Engineer: A tryptophan sits in a loop among the other aromatic residues of this site, on an alcohol dehydrogenase from Actinomycetota.

The target sequence is: MRSDQRLCTRNGCREEARVALTFQYANSVIWVDHLSDERRPQVYEFCEIHWNRFAPPTGWTLEDRRRTVVLPFVHRLAG

The starting minibinder, 69 residues long, is: SPEKLKKYKMTFYLMAQLFDDIDPKEAERVADKITEEDVEDVEKAHRAFQNGDYDKAKKLMLKLIKKLQ

Predicted structure:
């Protein structure tokens, strides 16, 4: 059994982690990203099921960075 | 650091969201009441959680909820 297997942080969950949460405490922002190649401190990793149930605490903002912004003025995919 | 307390409040809230039978709204209210004197209790619960001892982690969190409600 390898310790580098990435499982969902949810108690007792056996699903593979899919989503990484990074907490920026100064501004009360939660960044939502795809899993990176390296584990980072203070990152909680959820499977899709538990990510869908997650609610940020009052005063915190979720910024979902997993999707390419399709708005024409900010992040435009070439192609 | 000045944000250390905020980190422990979020840590408590996140752990609570990971147990099906802890109400997220109650967990948020309790997290708001966490002070520096409660940090050791949160850290103890978090360490149990990180070690996979979820029964111990939940018991410690419920004890803290009862203390601070």
């Amino acid at each position: 059994m390898r310790s580098d297997q990435r499982l969902c942080t949810r108690n007792g969950c056996r699903e593979e982690a899919r989503v990484a949460l990074t907490f920026q405490y100064a501004n009360s922002v939660i960044w939502v990203d795809h899993l990176s190649d390296e584990r980072r401190p203070q990152v909680y990793e959820f499977c899709e099921i538990h990510w869908n149930r997650f609610a940020p605490p009052t005063g915190w903002t979720l910024e979902d960075r997993r999707r390419t912004v399709v708005l024409p003025f900010v992040h435009r995919l070439a192609g | 650091s000045p944000e250390k307390l905020k980190k422990y409040k979020m840590t408590f809230y996140l752990m609570a969201q990971l147990f099906d039978d802890i109400d997220p709204k109650e967990a948020e209210r309790v997290a708001d009441k966490i002070t520096e004197e409660d940090v050791e209790d949160v850290e103890k619960a978090h360490r149990a959680f990180q070690n996979g001892d979820y029964d111990k982690a939940k018991k410690l969190m419920l004890k803290l909820i009862k203390k601070l409600q």

Analyst: All structures and binding effects here are computed estimates that only experiments could confirm. Each variant is compared with the incumbent, the best design so far.

Engineer: The starting binder has no reliable placement, so its old contacts are unknown. Are the mutations E28->D in helix 2 and Y54->S in helix 4 bad news for predicted binding?

Analyst: No, good news, and this becomes the incumbent. D28 rests against target P57 and T58, hydrogen bonding to T58's side chain and backbone, while S54 hydrogen bonds to target N11. Short polar side chains may suit these loops, though neither mutation is isolated.

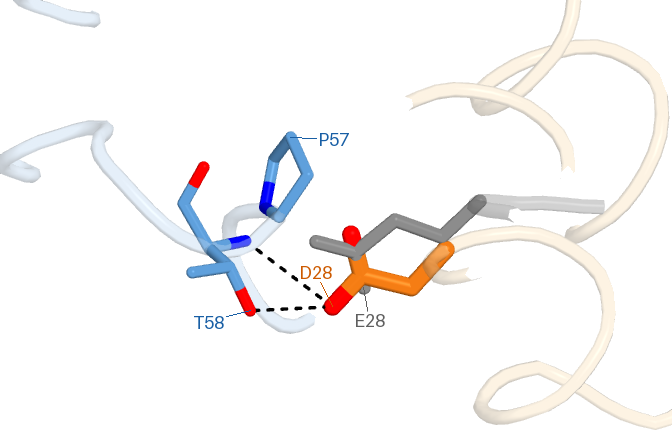
E28->D beside target P57 and T58, with the old side chain gray, the new one orange and target residues blue. Only one of the repeated predictions is pictured each time, with dashes for its possible hydrogen bonds; the text follows the consensus of the predictions, so the two can differ.

Engineer: In binder helix 1, K6 hydrogen bonds to target Y25's backbone and S28, and L18 contacts target R10 and H50. Does modelled binding survive K6->H with L18->W?

Analyst: No, it weakens sharply, leaving no dependable pose. Histidine may lack lysine's reach, or tryptophan may be too bulky.

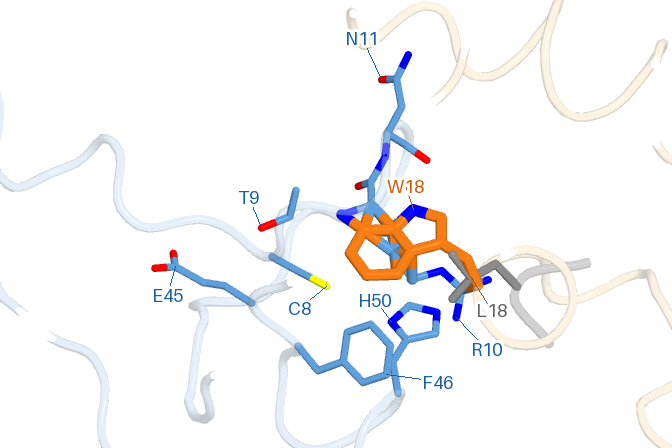
L18->W with target C8, T9, R10, N11, E45, F46 and H50.

Engineer: Binder K7, in helix 1, lies against target Y25. Is predicted binding lost with K7->M?

Analyst: No, it's about the same, so K7 stays. Methionine also lies against Y25, suggesting that a long, greasy side chain suffices there.

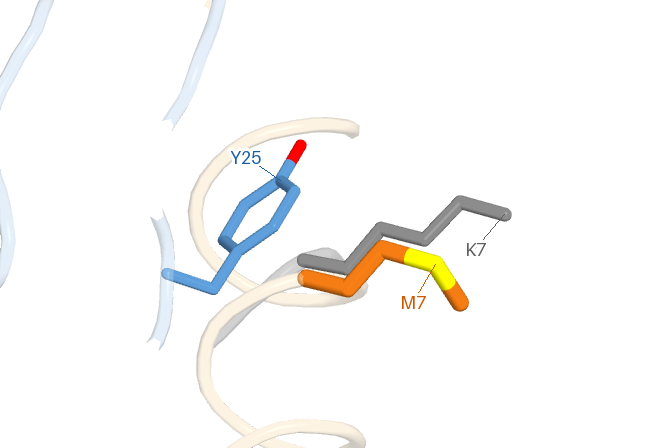
K7->M beside target Y25.

Engineer: Binder M10, also in helix 1, touches target F23, Y25, I30, P57 and W60. Choose one label for M10->L: beneficial, detrimental or neutral.

Analyst: Neutral, by prediction, so the incumbent stands. Leucine keeps those contacts except I30, while other contacts come and go. Either side chain seems to suit this hydrophobic patch for now.

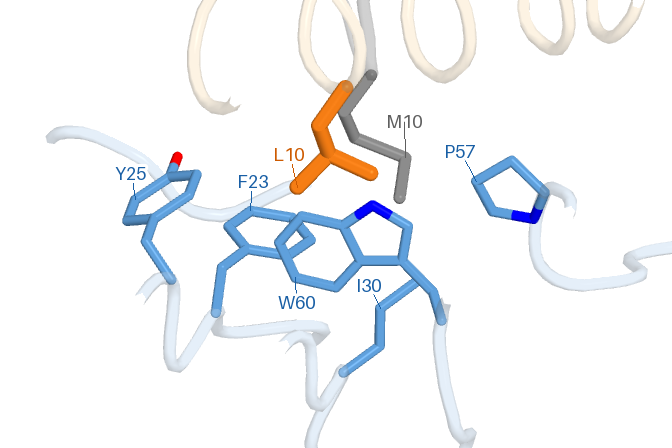
M10->L among target F23, Y25, I30, P57 and W60.

Engineer: Binder P24, in helix 2, has no consistent target contact. Is binding worse or better with P24->L?

Analyst: Neither; it's predicted to be essentially unchanged, and P24 stays. Leucine only grazes target R53, probably too lightly to matter.

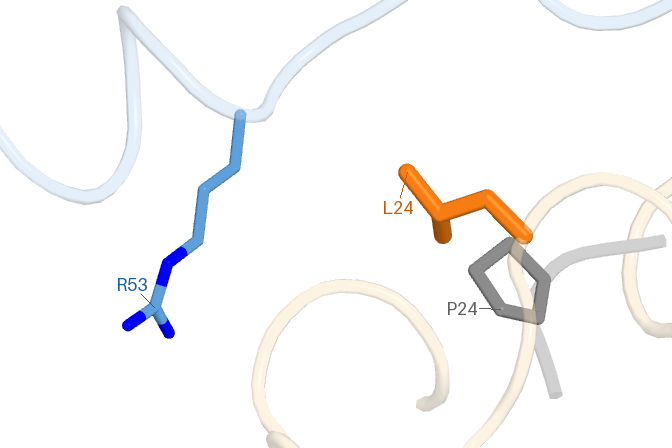
P24->L near target R53.

Engineer: In binder helix 1, T11 brushes target Y44, and L14 contacts target F23, Y44 and F54. How would you classify the effect of T11->H with L14->V on affinity?

Analyst: Enhancing, in the model, and both carry forward. H11 packs against target F23 and Y44 and hydrogen bonds to Y25 and Y44, while V14 keeps leucine's partners. A polar ring plausibly suits tyrosines, but the credit belongs to the pair.

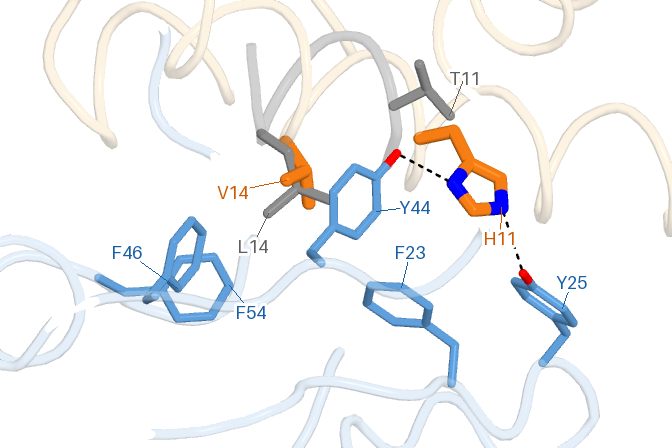
L14->V and T11->H with target F23, Y25, Y44, F46 and F54.

Engineer: Binder loop residue F19 rests on target N11, and P24 now skims target R53 and A55. Are F19->I and P24->E bad news?

Analyst: Yes, predicted binding falls. I19 barely reaches target R10 and N11, E24 only grazes R53, and binder D21 loses its salt bridge to R10. Looser contact around the binder's loop may be responsible.

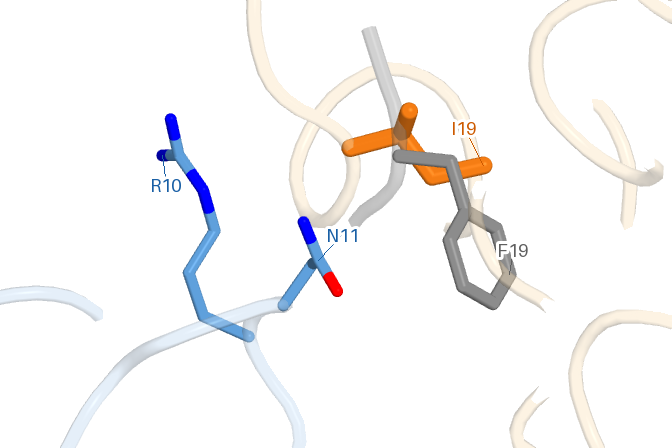
F19->I near target R10 and N11.

Engineer: In binder helix 1, Q17's backbone hydrogen bonds to target R10. Does binding survive Q17->R together with F19->L, again replacing the ring on N11?

Analyst: No, it's expected to weaken greatly. L19 still contacts N11, but R17 loses the hydrogen bond and just brushes target R10, R53 and A55. A positive charge beside two arginines may be unwelcome, though it isn't tried alone.

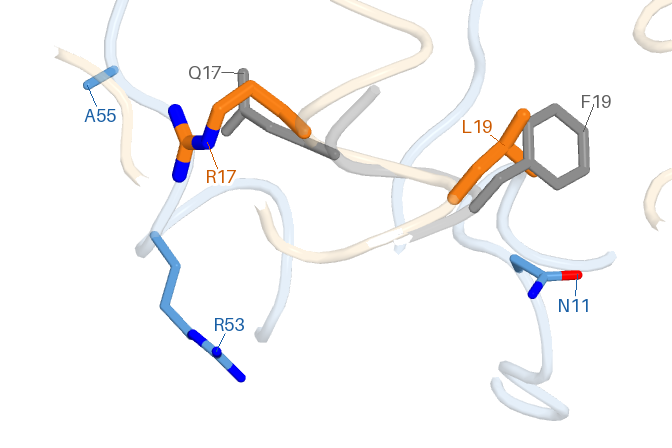
Q17->R and F19->L with target N11, R53 and A55.

Engineer: Binder H11 bonds to the two target tyrosines, and M15, a helical turn away, leans on target Y44. Is binding lost with H11->I and M15->F?

Analyst: Yes, the predicted decline is large. F15 keeps the Y44 contact, but I11 scarcely touches Y25. Isoleucine's side chain cannot hydrogen bond, a plausible cause, although phenylalanine's bulk could contribute.

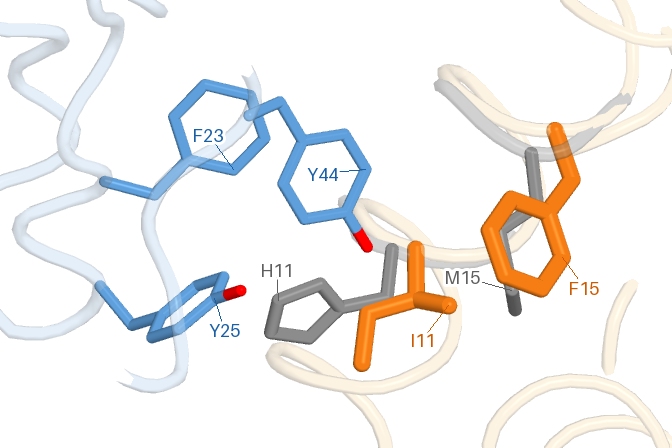
H11->I and M15->F with target F23, Y25 and Y44.

Engineer: Binder D32, in helix 2, makes no lasting target contact. Which label fits D32->Q?

Analyst: Detrimental, the prediction says. Q32 gains packing and a hydrogen bond with target T58, but binder H11 loses its F23 contact and Y25 bond. A gain at the edge may disturb the center.

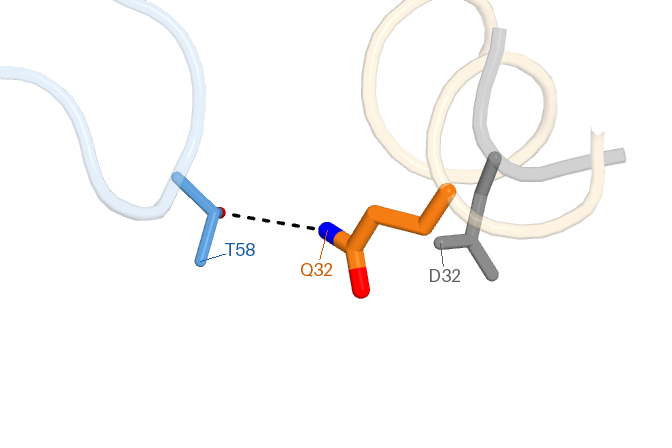
D32->Q beside target T58.

Engineer: Binder L18 now contacts target T9, R10, Y44 and F46, with a backbone bond to N11. Binder F49, in helix 3, touches T9 and Y44. Worse or better with L18->A and F49->Y?

Analyst: Far worse in the model, with no trustworthy placement left. Alanine probably leaves a hydrophobic gap, and tyrosine's hydroxyl may also fit poorly.

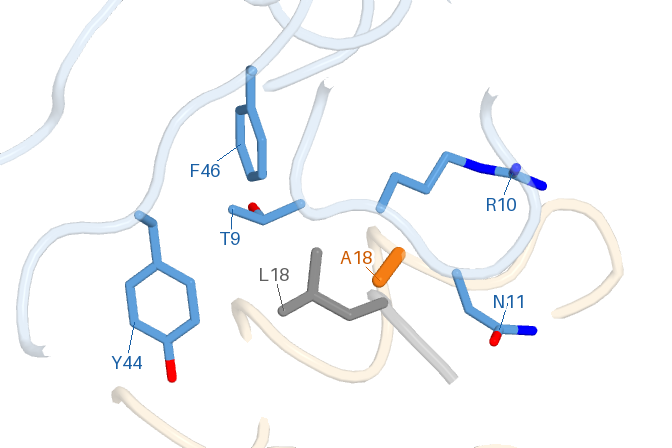
L18->A with target T9, R10, N11, Y44 and F46.

Engineer: With H11 and V14 in place, binder M10 touches target F23, I30, P57 and W60. How would you classify M10->L now?

Analyst: Strongly enhancing for predicted affinity, giving a new incumbent. L10 trades I30 for Y25, while binder V14 and Q17 gain target F46. The same mutation was neutral earlier, so leucine's benefit apparently depends on its new neighbors.

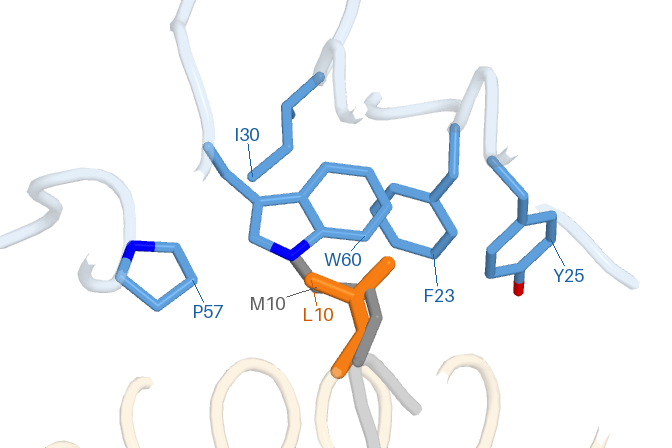
M10->L amid target F23, Y25, I30, P57 and W60.

Engineer: So binder L10 sits against target F23, Y25, P57 and W60. Is L10->F bad news?

Analyst: Yes, very bad for predicted binding. Phenylalanine keeps those partners and adds I30, but binder V14 loses target F23 and F46, and binder Y13 loses F54. The larger ring may push the helix out of position.

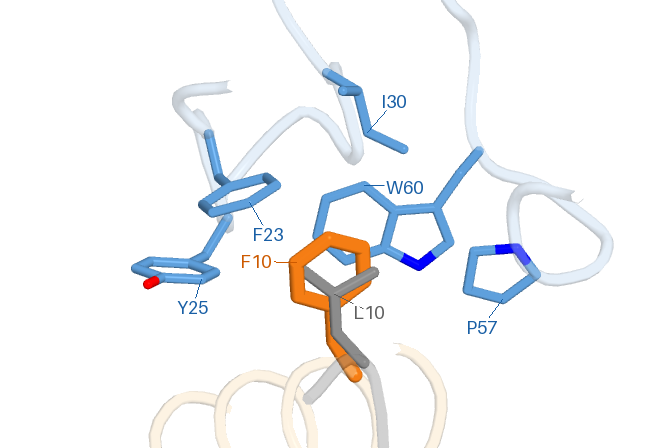
L10->F among target F23, Y25, I30, P57 and W60.

Engineer: Binder K7 still lies on target Y25, and F49 on target T9, R10 and Y44. Does binding survive K7->E with F49->Y?

Analyst: No, computed binding drops steeply. E7 keeps Y25, Y49 loses R10, and binder H11 loses its packing on Y44. Both variants containing Y49 fare badly, but each has another mutation, so the charge reversal could be responsible here.

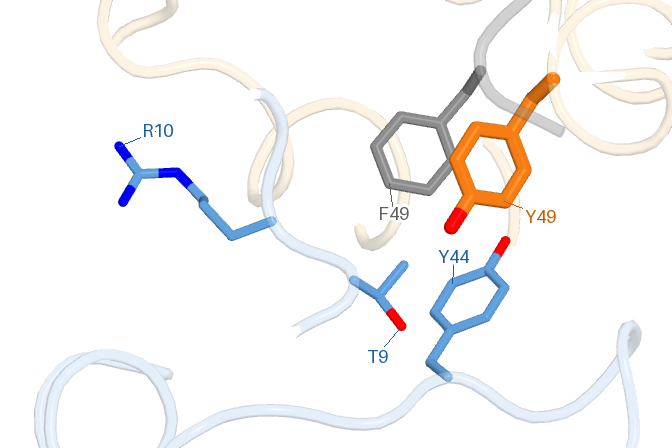
F49->Y with target T9, R10 and Y44.

Engineer: Binder Y13, in helix 1, contacts target F54, P56 and P57 and hydrogen bonds to A55's backbone. Binder loop residue G52 bonds through its backbone to target N11. Is binding lost with Y13->K and G52->T?

Analyst: Yes, a large loss is predicted. K13 keeps only P57 and bonds to target T58's backbone instead, while T52 has no stable contact. Prolines pack well against aromatic rings, and the binder's loop may need glycine's flexibility, so either could matter.

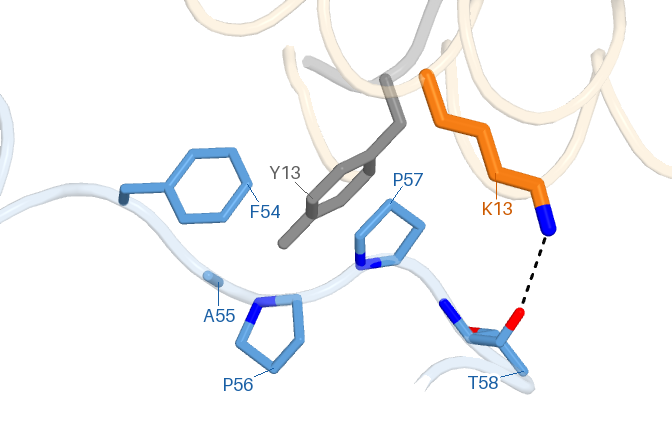
Y13->K with target F54, A55, P56, P57 and T58.

Engineer: Binder Q17 now lies against target F46 and F54. Which label goes with Q17->S?

Analyst: Beneficial, as modelled, making this the incumbent. Serine keeps both contacts, and binder D28 gains packing on target T58. A smaller side chain may let the helix settle more comfortably.

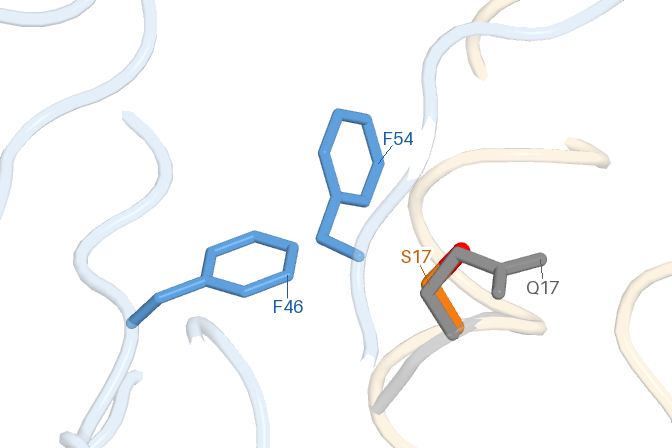
Q17->S beside target F46 and F54.

Engineer: Binder loop residue D20 forms salt bridges with target R10 and R53 and hydrogen bonds to H50 and, through its backbone, R53. Worse or better with D20->P?

Analyst: Much worse, by prediction. Proline merely grazes R10. It has neither a negative charge nor a backbone NH, which likely explains the loss of that network.

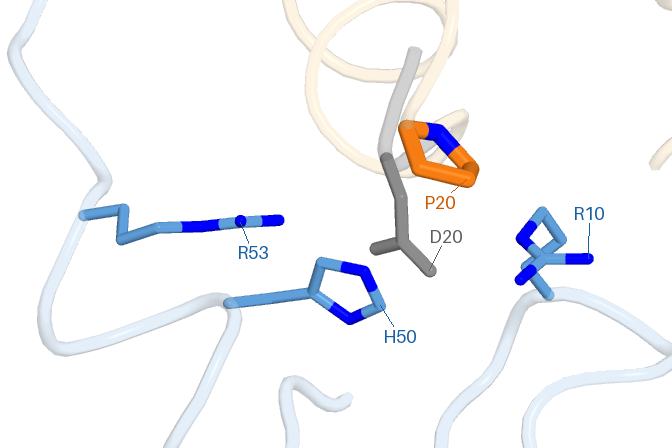
D20->P with target R10, H50 and R53.

Engineer: Which design comes out best overall?

Analyst: The one carrying M10->L, T11->H, L14->V, Q17->S, E28->D and Y54->S. It has a confident modelled interface and is predicted to bind far better than the start.

Its sequence is: SPEKLKKYKLHFYVMASLFDDIDPKEADRVADKITEEDVEDVEKAHRAFQNGDSDKAKKLMLKLIKKLQ

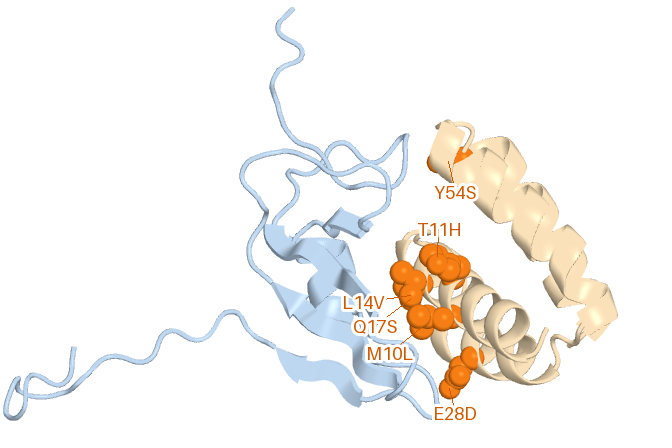
The final complex, with the target pale blue, the binder pale orange and side chains differing from the start as orange spheres.

Engineer: What does this target want from a binder?

Analyst: The predictions favor a helix fitted closely to its aromatic surface. That means binder L10 against target F23, Y25 and W60, a polar ring at 11 bonding to Y25 and Y44, and an aromatic at 13 against P56 and P57. Compact V14 and S17 and medium-sized L18 cover target F46.

Around that core, they favor binder D20 pairing with target R10 and R53, K6 bonding to Y25 and S28, D28 at T58, F49 against T9 and Y44, and G52 and S54 at N11.

They argue against phenylalanine at binder position 10, proline at 20 and glutamine at 32. Less certainly, since these come in pairs, they disfavor arginine at 17, a much larger or smaller residue at 18, tyrosine at 49, and replacing H11, Y13 or F19.